Q: How does a small helical protein grip a surface where greasy side chains sit among positive charges? That is the problem at this site on a CobW/HypB/UreG nucleotide-binding domain-containing protein from Bacillota.

The target is: MKITIIGGAASTGKTAITLYALRHIITKGIKPAVVKIDCLDASQDKVYASLNIPFAVGLSKDLCPDHYLATNYIGMFNWAKSKEADLLIIETAGLCNRCAPFIDLAFSICSIDYTTSINAPAKFGPIVKTADLLLLSKGDLISQSEREVFNYRLKELNPNAVVQEVNGLSGRGSKKLADYILKGKNIDSLDGATLKYTMPSATCSYCVGERRIAECYHHGIVNTMTF

The starting minibinder, of 78 residues, is: SIRAENRARVEEYREIFERARAIAGRLDPGDAMIAELGVGFTNLGLDDPDYRPLLDSPAEMAILDRMRDRMLEVLREQ

Predicted starting complex, target first:
Amino acid sequence: MKITIIGGAASTGKTAITLYALRHIITKGIKPAVVKIDCLDASQDKVYASLNIPFAVGLSKDLCPDHYLATNYIGMFNWAKSKEADLLIIETAGLCNRCAPFIDLAFSICSIDYTTSINAPAKFGPIVKTADLLLLSKGDLISQSEREVFNYRLKELNPNAVVQEVNGLSGRGSKKLADYILKGKNIDSLDGATLKYTMPSATCSYCVGERRIAECYHHGIVNTMTF
Amino acid sequence: SIRAENRARVEEYREIFERARAIAGRLDPGDAMIAELGVGFTNLGLDDPDYRPLLDSPAEMAILDRMRDRMLEVLREQ
């Protein structure tokens, strides 16, 4: 099964972009499953039902959504396998630039809105620096020169990332995004998976520098997802 | 042909999705998203040569049928 993690702020339109890409994936006969992480509520059950895609919501509540994901990766993987999925997509809450819940075995996407980020590229944190693909939205609202300068600065921060533009309203670029997602590694288990970056906080093992993904490394406050 | 029939169906679906989008501010977020995606999916399928072949797919038409059925239900409740 392949795993893709999509992070970034909600204002980037990452949910709509993801749904456009999923259309392409389904028409190729690939079976996706989706987990969305939210703090308190996710109101997208109807959308995934209309696509006939297995969908689960993880509510982090009192935990940072990224630490919630780190402690629940194995449960989400097993849930997706129980649905006979070929692809698991995990959409993060996108609330913080200081954390990156990306793991070495997953394809990692960070969604960025050109209009809110164009003047402040130096404020990017680990989520931008550790992504495999930087997904850029609302490029039609800025000049080509502005896009080129911004893309250059992103490549300075993350030289290995693919930089791709999409339109969340029209869905243009979603076919190419689906193609990148489908090039991700096929993995049988999360054994040996590690976080690409530490996630500083004081509530759990990952808060104090643990990066290894397994239940035996989970100490402190955790919130186990139910499916 | 089946292809011509599917395109005619998708043109009708686009009108339904556009009507639902026009009232999206009064819909719950899930229904508003279905309306917006329905307009986007049908526009790409009708107008973009990279996306047009998707409307020949039974899987794509099944998606659009489900989305259309939900939007007709929503419009009737108004």

A: It has to cover the nonpolar groups while leaving the charges with water or a partner. Initially, binder helix 2 lays M33, I34, L37, F41 and L44 across a patch that includes target L19, Y20 and V47, while acidic side chains meet target R23, K46 and R172. All structures and outcomes here are computed predictions, with no binding measurements behind them. Each variant is built on the best design so far, called the reference, and compared with it.

Q: Is the binder variant with N43T and Y51E better, worse or the same as the start?

A: Far better, by prediction, and it becomes the reference. In helix 3, binder Y51 rests against target H24 and K175 and hydrogen-bonds to the G173 backbone. E51 instead forms a salt bridge with target R23 and a hydrogen bond with H24, while binder L54 leaves R23. Charge pairing plausibly helps, though T43 may contribute despite having, like N43, no steady contact.

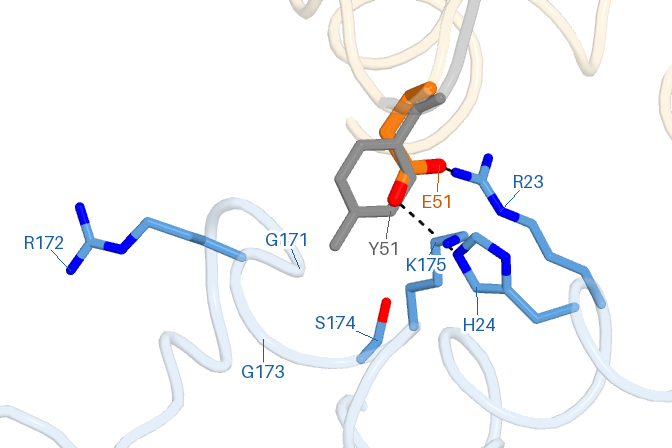
Y51E near target R23, H24 and K175, with the old side chain gray, the new one orange and target residues blue. Dashes in these pictures mark polar contacts in a single prediction; the text follows the consensus of the predictions, so the two can differ.

Q: Does the variant with I34T and R70Y bind less or more avidly than the reference?

A: Far less avidly, the prediction says. Binder I34 lies against target K46 and V47, and binder R70, in helix 4, sits near the like charge of K46. Threonine may offer too little nonpolar surface, but the variant cannot be placed reliably, so its contacts are unknown.

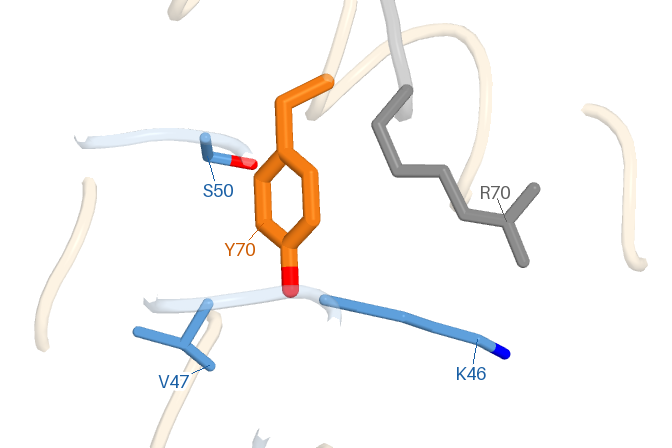
R70Y laid onto the reference pose, near target K46, V47 and S50.

Q: What is the expected affinity change for E36F with G45L, both in helix 2?

A: A predicted increase, so both join N43T and Y51E in the reference. Neither original residue has a steady contact. Binder F36 only grazes target Y20, binder L45 only grazes target R23, and binder L44 loses target S170. These contacts explain little. Replacing glycine may steady the helix, but neither substitution is tested alone.

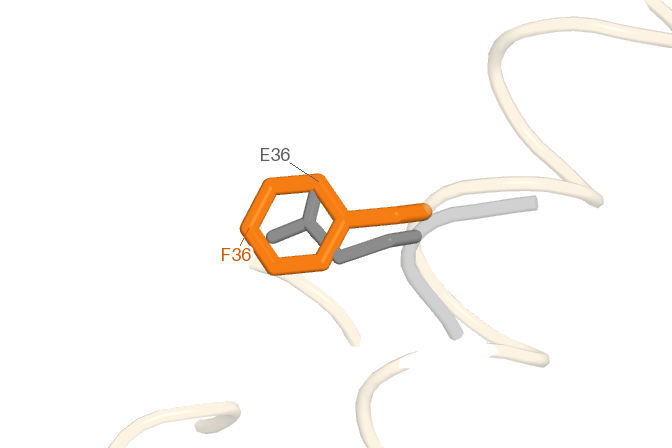
E36F, with no target residue close enough to be drawn.

Q: Is I34D with L54Y a gain or a loss for binding?

A: A large predicted loss. Binder D34 trades isoleucine's packing against target K46 and V47 for a hydrogen bond to S50, and binder D31 loses its salt bridge to target K46. In helix 3, binder Y54 meets target T27 as leucine does. That suggests the trouble is a carboxylate in a nonpolar spot.

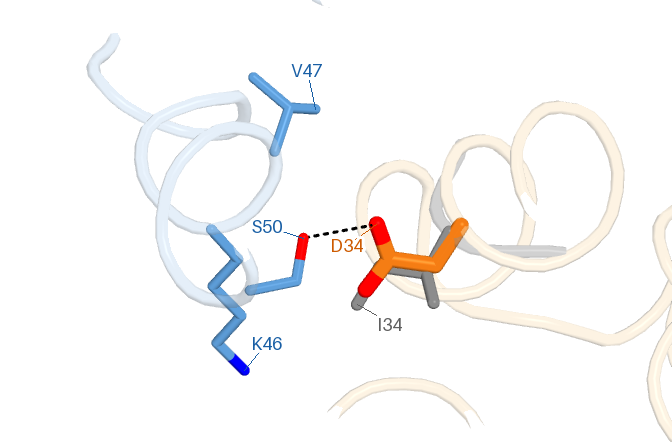
I34D beside target K46, V47 and S50.

Q: Is M33I with E51Q better, worse or the same?

A: Far worse in the model. Binder M33 reaches target L19 and V47, whereas the shorter, branched isoleucine keeps only V47. Binder Q51 hydrogen-bonds to target R23 and touches H24 but, being neutral, forms no salt bridge. Lost reach and lost charge could both matter.

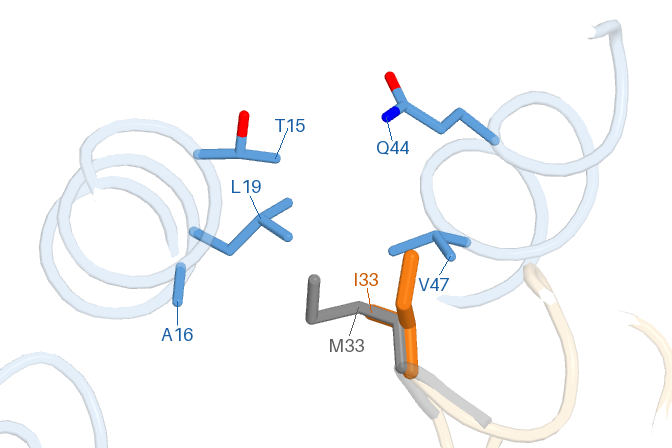
M33I near target T15, L19 and V47.

Q: Does G30V with E60Q bind less or more avidly?

A: Far less avidly, as computed, with no dependable placement. In the reference, binder G30 brushes target S43 and V47, while binder E60, in helix 4, lies along target R23 and pairs with its charge. Valine may crowd a close approach, and glutamine gives up the charge.

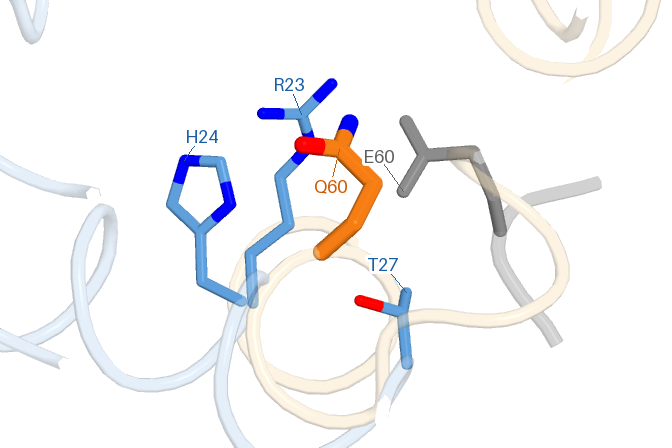
E60Q laid onto the reference pose, near target R23, H24 and T27.

Q: What affinity change is expected for F41A with L54R?

A: A large predicted decrease. Binder F41 normally sits against target Y20 and R23, and binder L54 against target T27. Alanine removes the ring, while arginine adds positive charge near a basic surface. Either could hurt, but the variant's position is too uncertain to tell.

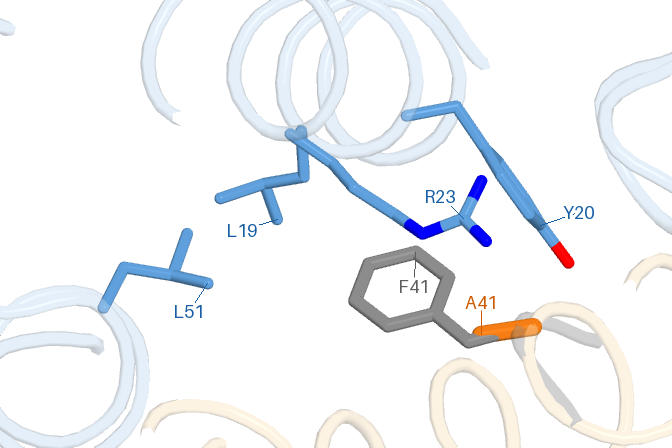
F41A laid onto the reference pose, near target L19, Y20, R23 and L51.

Q: Is F41W with E60M a gain or a loss?

A: Seemingly a large loss, going by the model. Binder W41 keeps target Y20 and R23 and adds L19 and L51. Binder M60 touches target R23 and T27 without the salt bridge. Elsewhere, binder L44 regains target S170, and binder S57 replaces A59 against target T27. Broader packing may fail to repay the lost charge, or tryptophan may itself fit poorly.

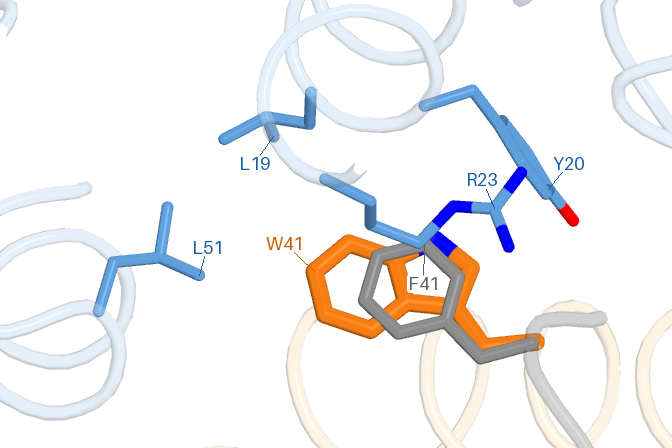
F41W among target L19, Y20, R23 and L51.

Q: Does I34Q with M67L come out better, worse or the same?

A: Far worse, by prediction. Binder Q34 hydrogen-bonds to the backbone of target K46 but gives up the packing on K46 and V47. In helix 4, binder L67 settles against target S50, which methionine only skims. Again, a polar bond at position 34 seems a poor exchange for nonpolar contact.

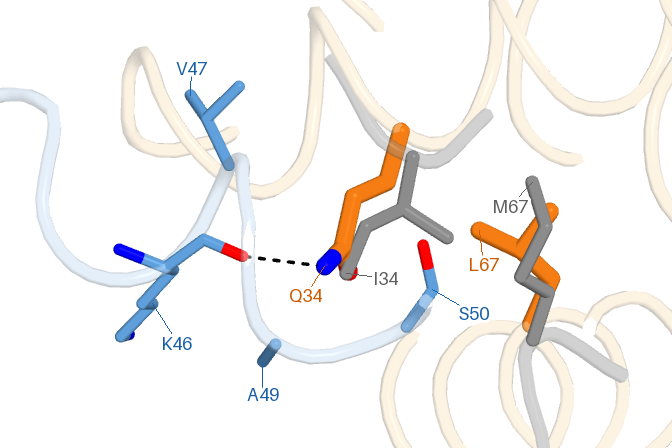
I34Q and M67L near target K46, V47, A49 and S50.

Q: Does F41V with L45I bind less or more avidly?

A: Far less avidly in the model, and the binder shifts. Its contacts from position 41 to target Y20 and R23 vanish, as does the light touch from 45 to R23, and neither new residue finds a steady partner. Binder E60 and I63 also stop packing against target R23 and L51, respectively. Valine may be too short to anchor the helix.

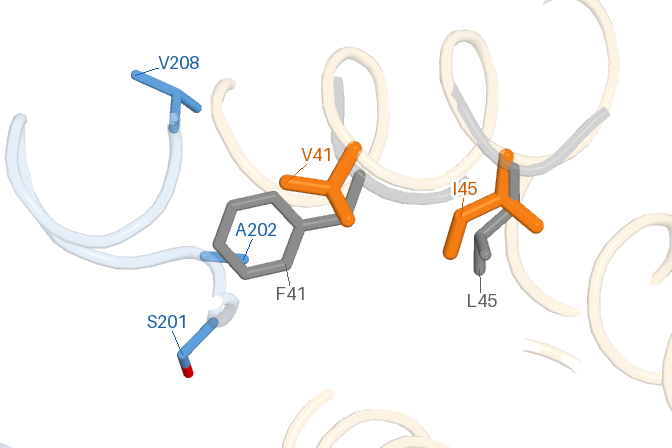
F41V and L45I, with the old binder laid onto the new pose, near target S201, A202 and V208.

Q: What is the expected affinity change for F41Y with L44G?

A: A computed decrease. Binder Y41 retains target Y20 and R23 and adds a hydrogen bond to the L19 backbone. Binder G44 loses leucine's hold on target Y20 and G171. Binder L54 gains target R23, while binder E51 loses its bond to target H24. Glycine plausibly costs both packing and helix stability.

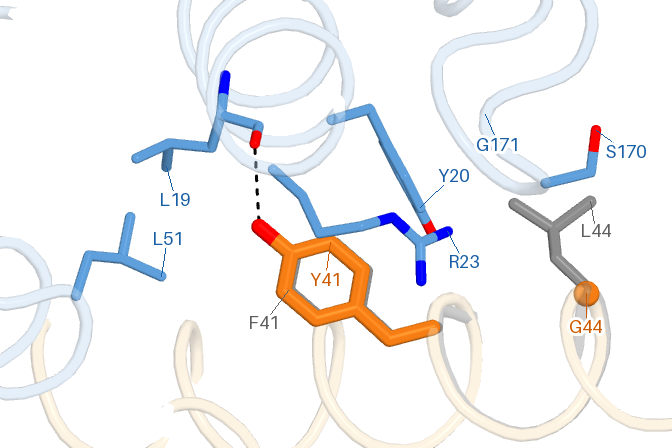
F41Y and L44G near target L19, Y20, R23 and G171.

Q: Is M33L with E51N a gain or a loss?

A: A predicted loss. Binder L33 keeps methionine's partners, target L19 and V47. Binder N51 hydrogen-bonds to target R23 and H24 but lacks glutamate's salt bridge. The missing charge is the more visible suspect, although leucine's shape could also count.

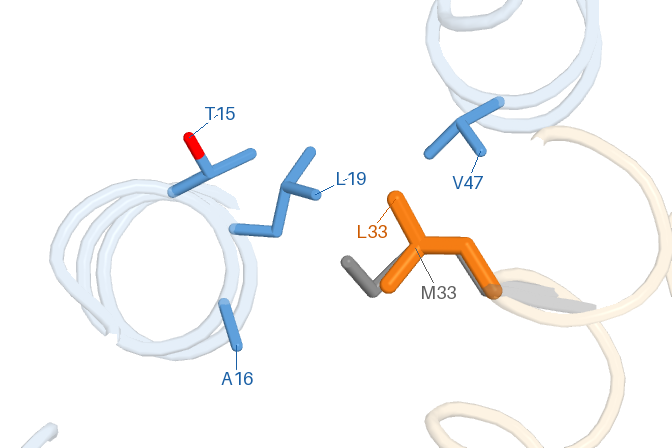
M33L near target T15, A16, L19 and V47.

Q: Is M33A with F41Y better, worse or the same?

A: Worse, as modelled. Binder A33 loses target L19 and scarcely reaches V47. Binder Y41 adds target L19 and L51 to the ring's contacts, with hydrogen bonds to L19 and R23, while binder I63 loses target L51. Those additions may not make up for the missing methionine.

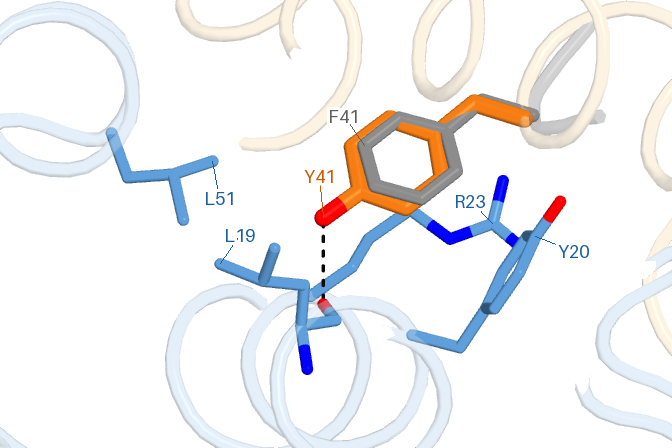
F41Y among target L19, Y20, R23 and L51.

Q: Does F41V with E60Y bind less or more avidly?

A: Far less avidly, by prediction, and no trustworthy arrangement emerges. In the reference, binder F41 and E60 both lie against target R23. Removing the ring and the counter-charge together probably undermines that part of the interface.

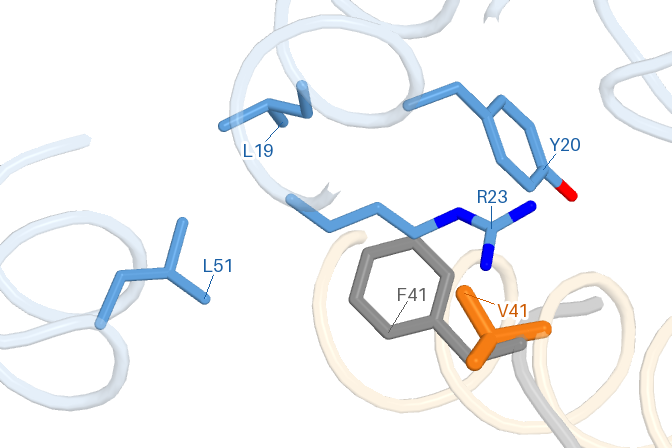
F41V near target L19, Y20, R23 and L51.

Q: What affinity change is expected for I34W with E51N?

A: A large computed decrease. Binder W34 spreads over target L19, V47, S50 and L51 and hydrogen-bonds to the V47 backbone, but leaves K46. Binder M33 and L37 gain target T15 and A16, respectively. However, binder D31 loses its salt bridge to target K46, and binder N51 holds only a hydrogen bond to target R23. Extra bulk seemingly cannot replace those charge pairs.

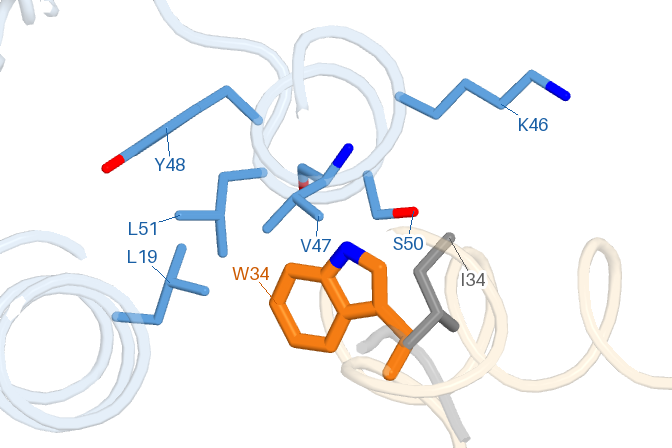
I34W among target L19, K46, V47, S50 and L51.

Q: Is M33Y with M67L a gain or a loss?

A: A large loss in the model, with no reliable structure to interpret. Binder M33 normally fits against target L19 and V47, and binder M67 just reaches target S50. A rigid tyrosine may not fit where flexible methionine does, but M67L is never isolated and could share the blame.

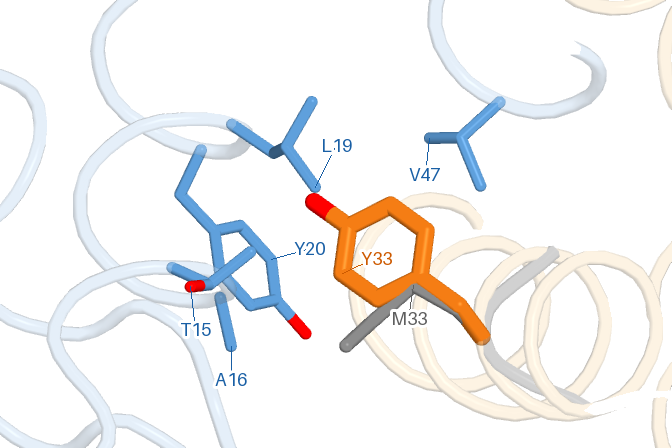
M33Y laid onto the reference pose, near target L19, Y20 and V47.

Q: Is M33L with E60F better, worse or the same?

A: Far worse, by prediction. Here binder L33 keeps target V47 but loses L19. Binder F60 still lies against target R23, without a salt bridge, and binder A59 comes away from target T27. Packing on the arginine appears insufficient without the opposite charge.

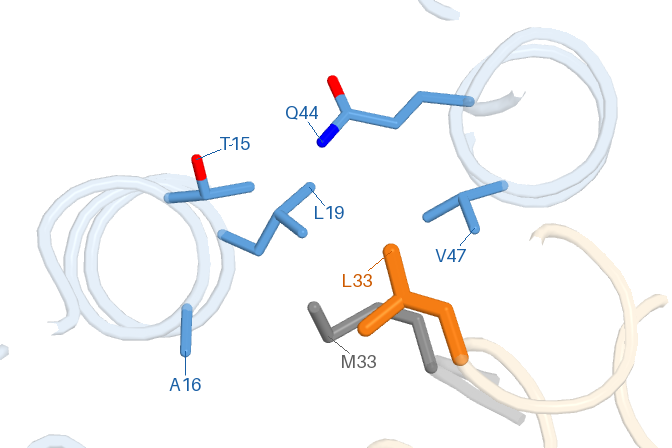
M33L near target T15, L19, Q44 and V47.

Q: Which design is best overall?

A: The one carrying E36F, N43T, G45L and Y51E. It is predicted to be far better than the start, and its interface is modelled with confidence.

Its sequence is: SIRAENRARVEEYREIFERARAIAGRLDPGDAMIAFLGVGFTTLLLDDPDERPLLDSPAEMAILDRMRDRMLEVLREQ

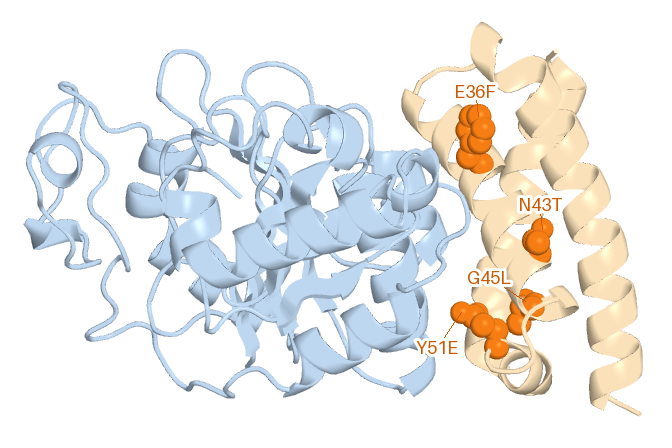
The whole final complex, with the target pale blue, the binder pale orange and the side chains from E36F, N43T, G45L and Y51E as orange spheres.

Q: What does this target want from a binder?

A: The predictions favor a nonpolar strip on helix 2, flanked by acids. Binder M33, I34 and L37 cover target L19, Y20 and V47, with flexible methionine preferred at 33 and compact, nonpolar isoleucine at 34. Binder F41 supplies a ring against target Y20 and R23, and binder L44 extends the strip to target G171. Around it, binder E51 and E60 pair with target R23, and binder D28 and D31 with target K46. At the edge, binder L54 and A59 meet target T27, while binder I63 and R66 meet target L51 and S50.

Because substitutions come in pairs, each preference is an inference. Still, the predictions argue against neutralizing binder positions 51 or 60, making 34 polar, or trimming 33, 41 or 44. Variants with larger rings at 33, 34 or 41 also fall short, even where they add contacts. They favor well-fitted nonpolar side chains with the surrounding salt bridges kept intact.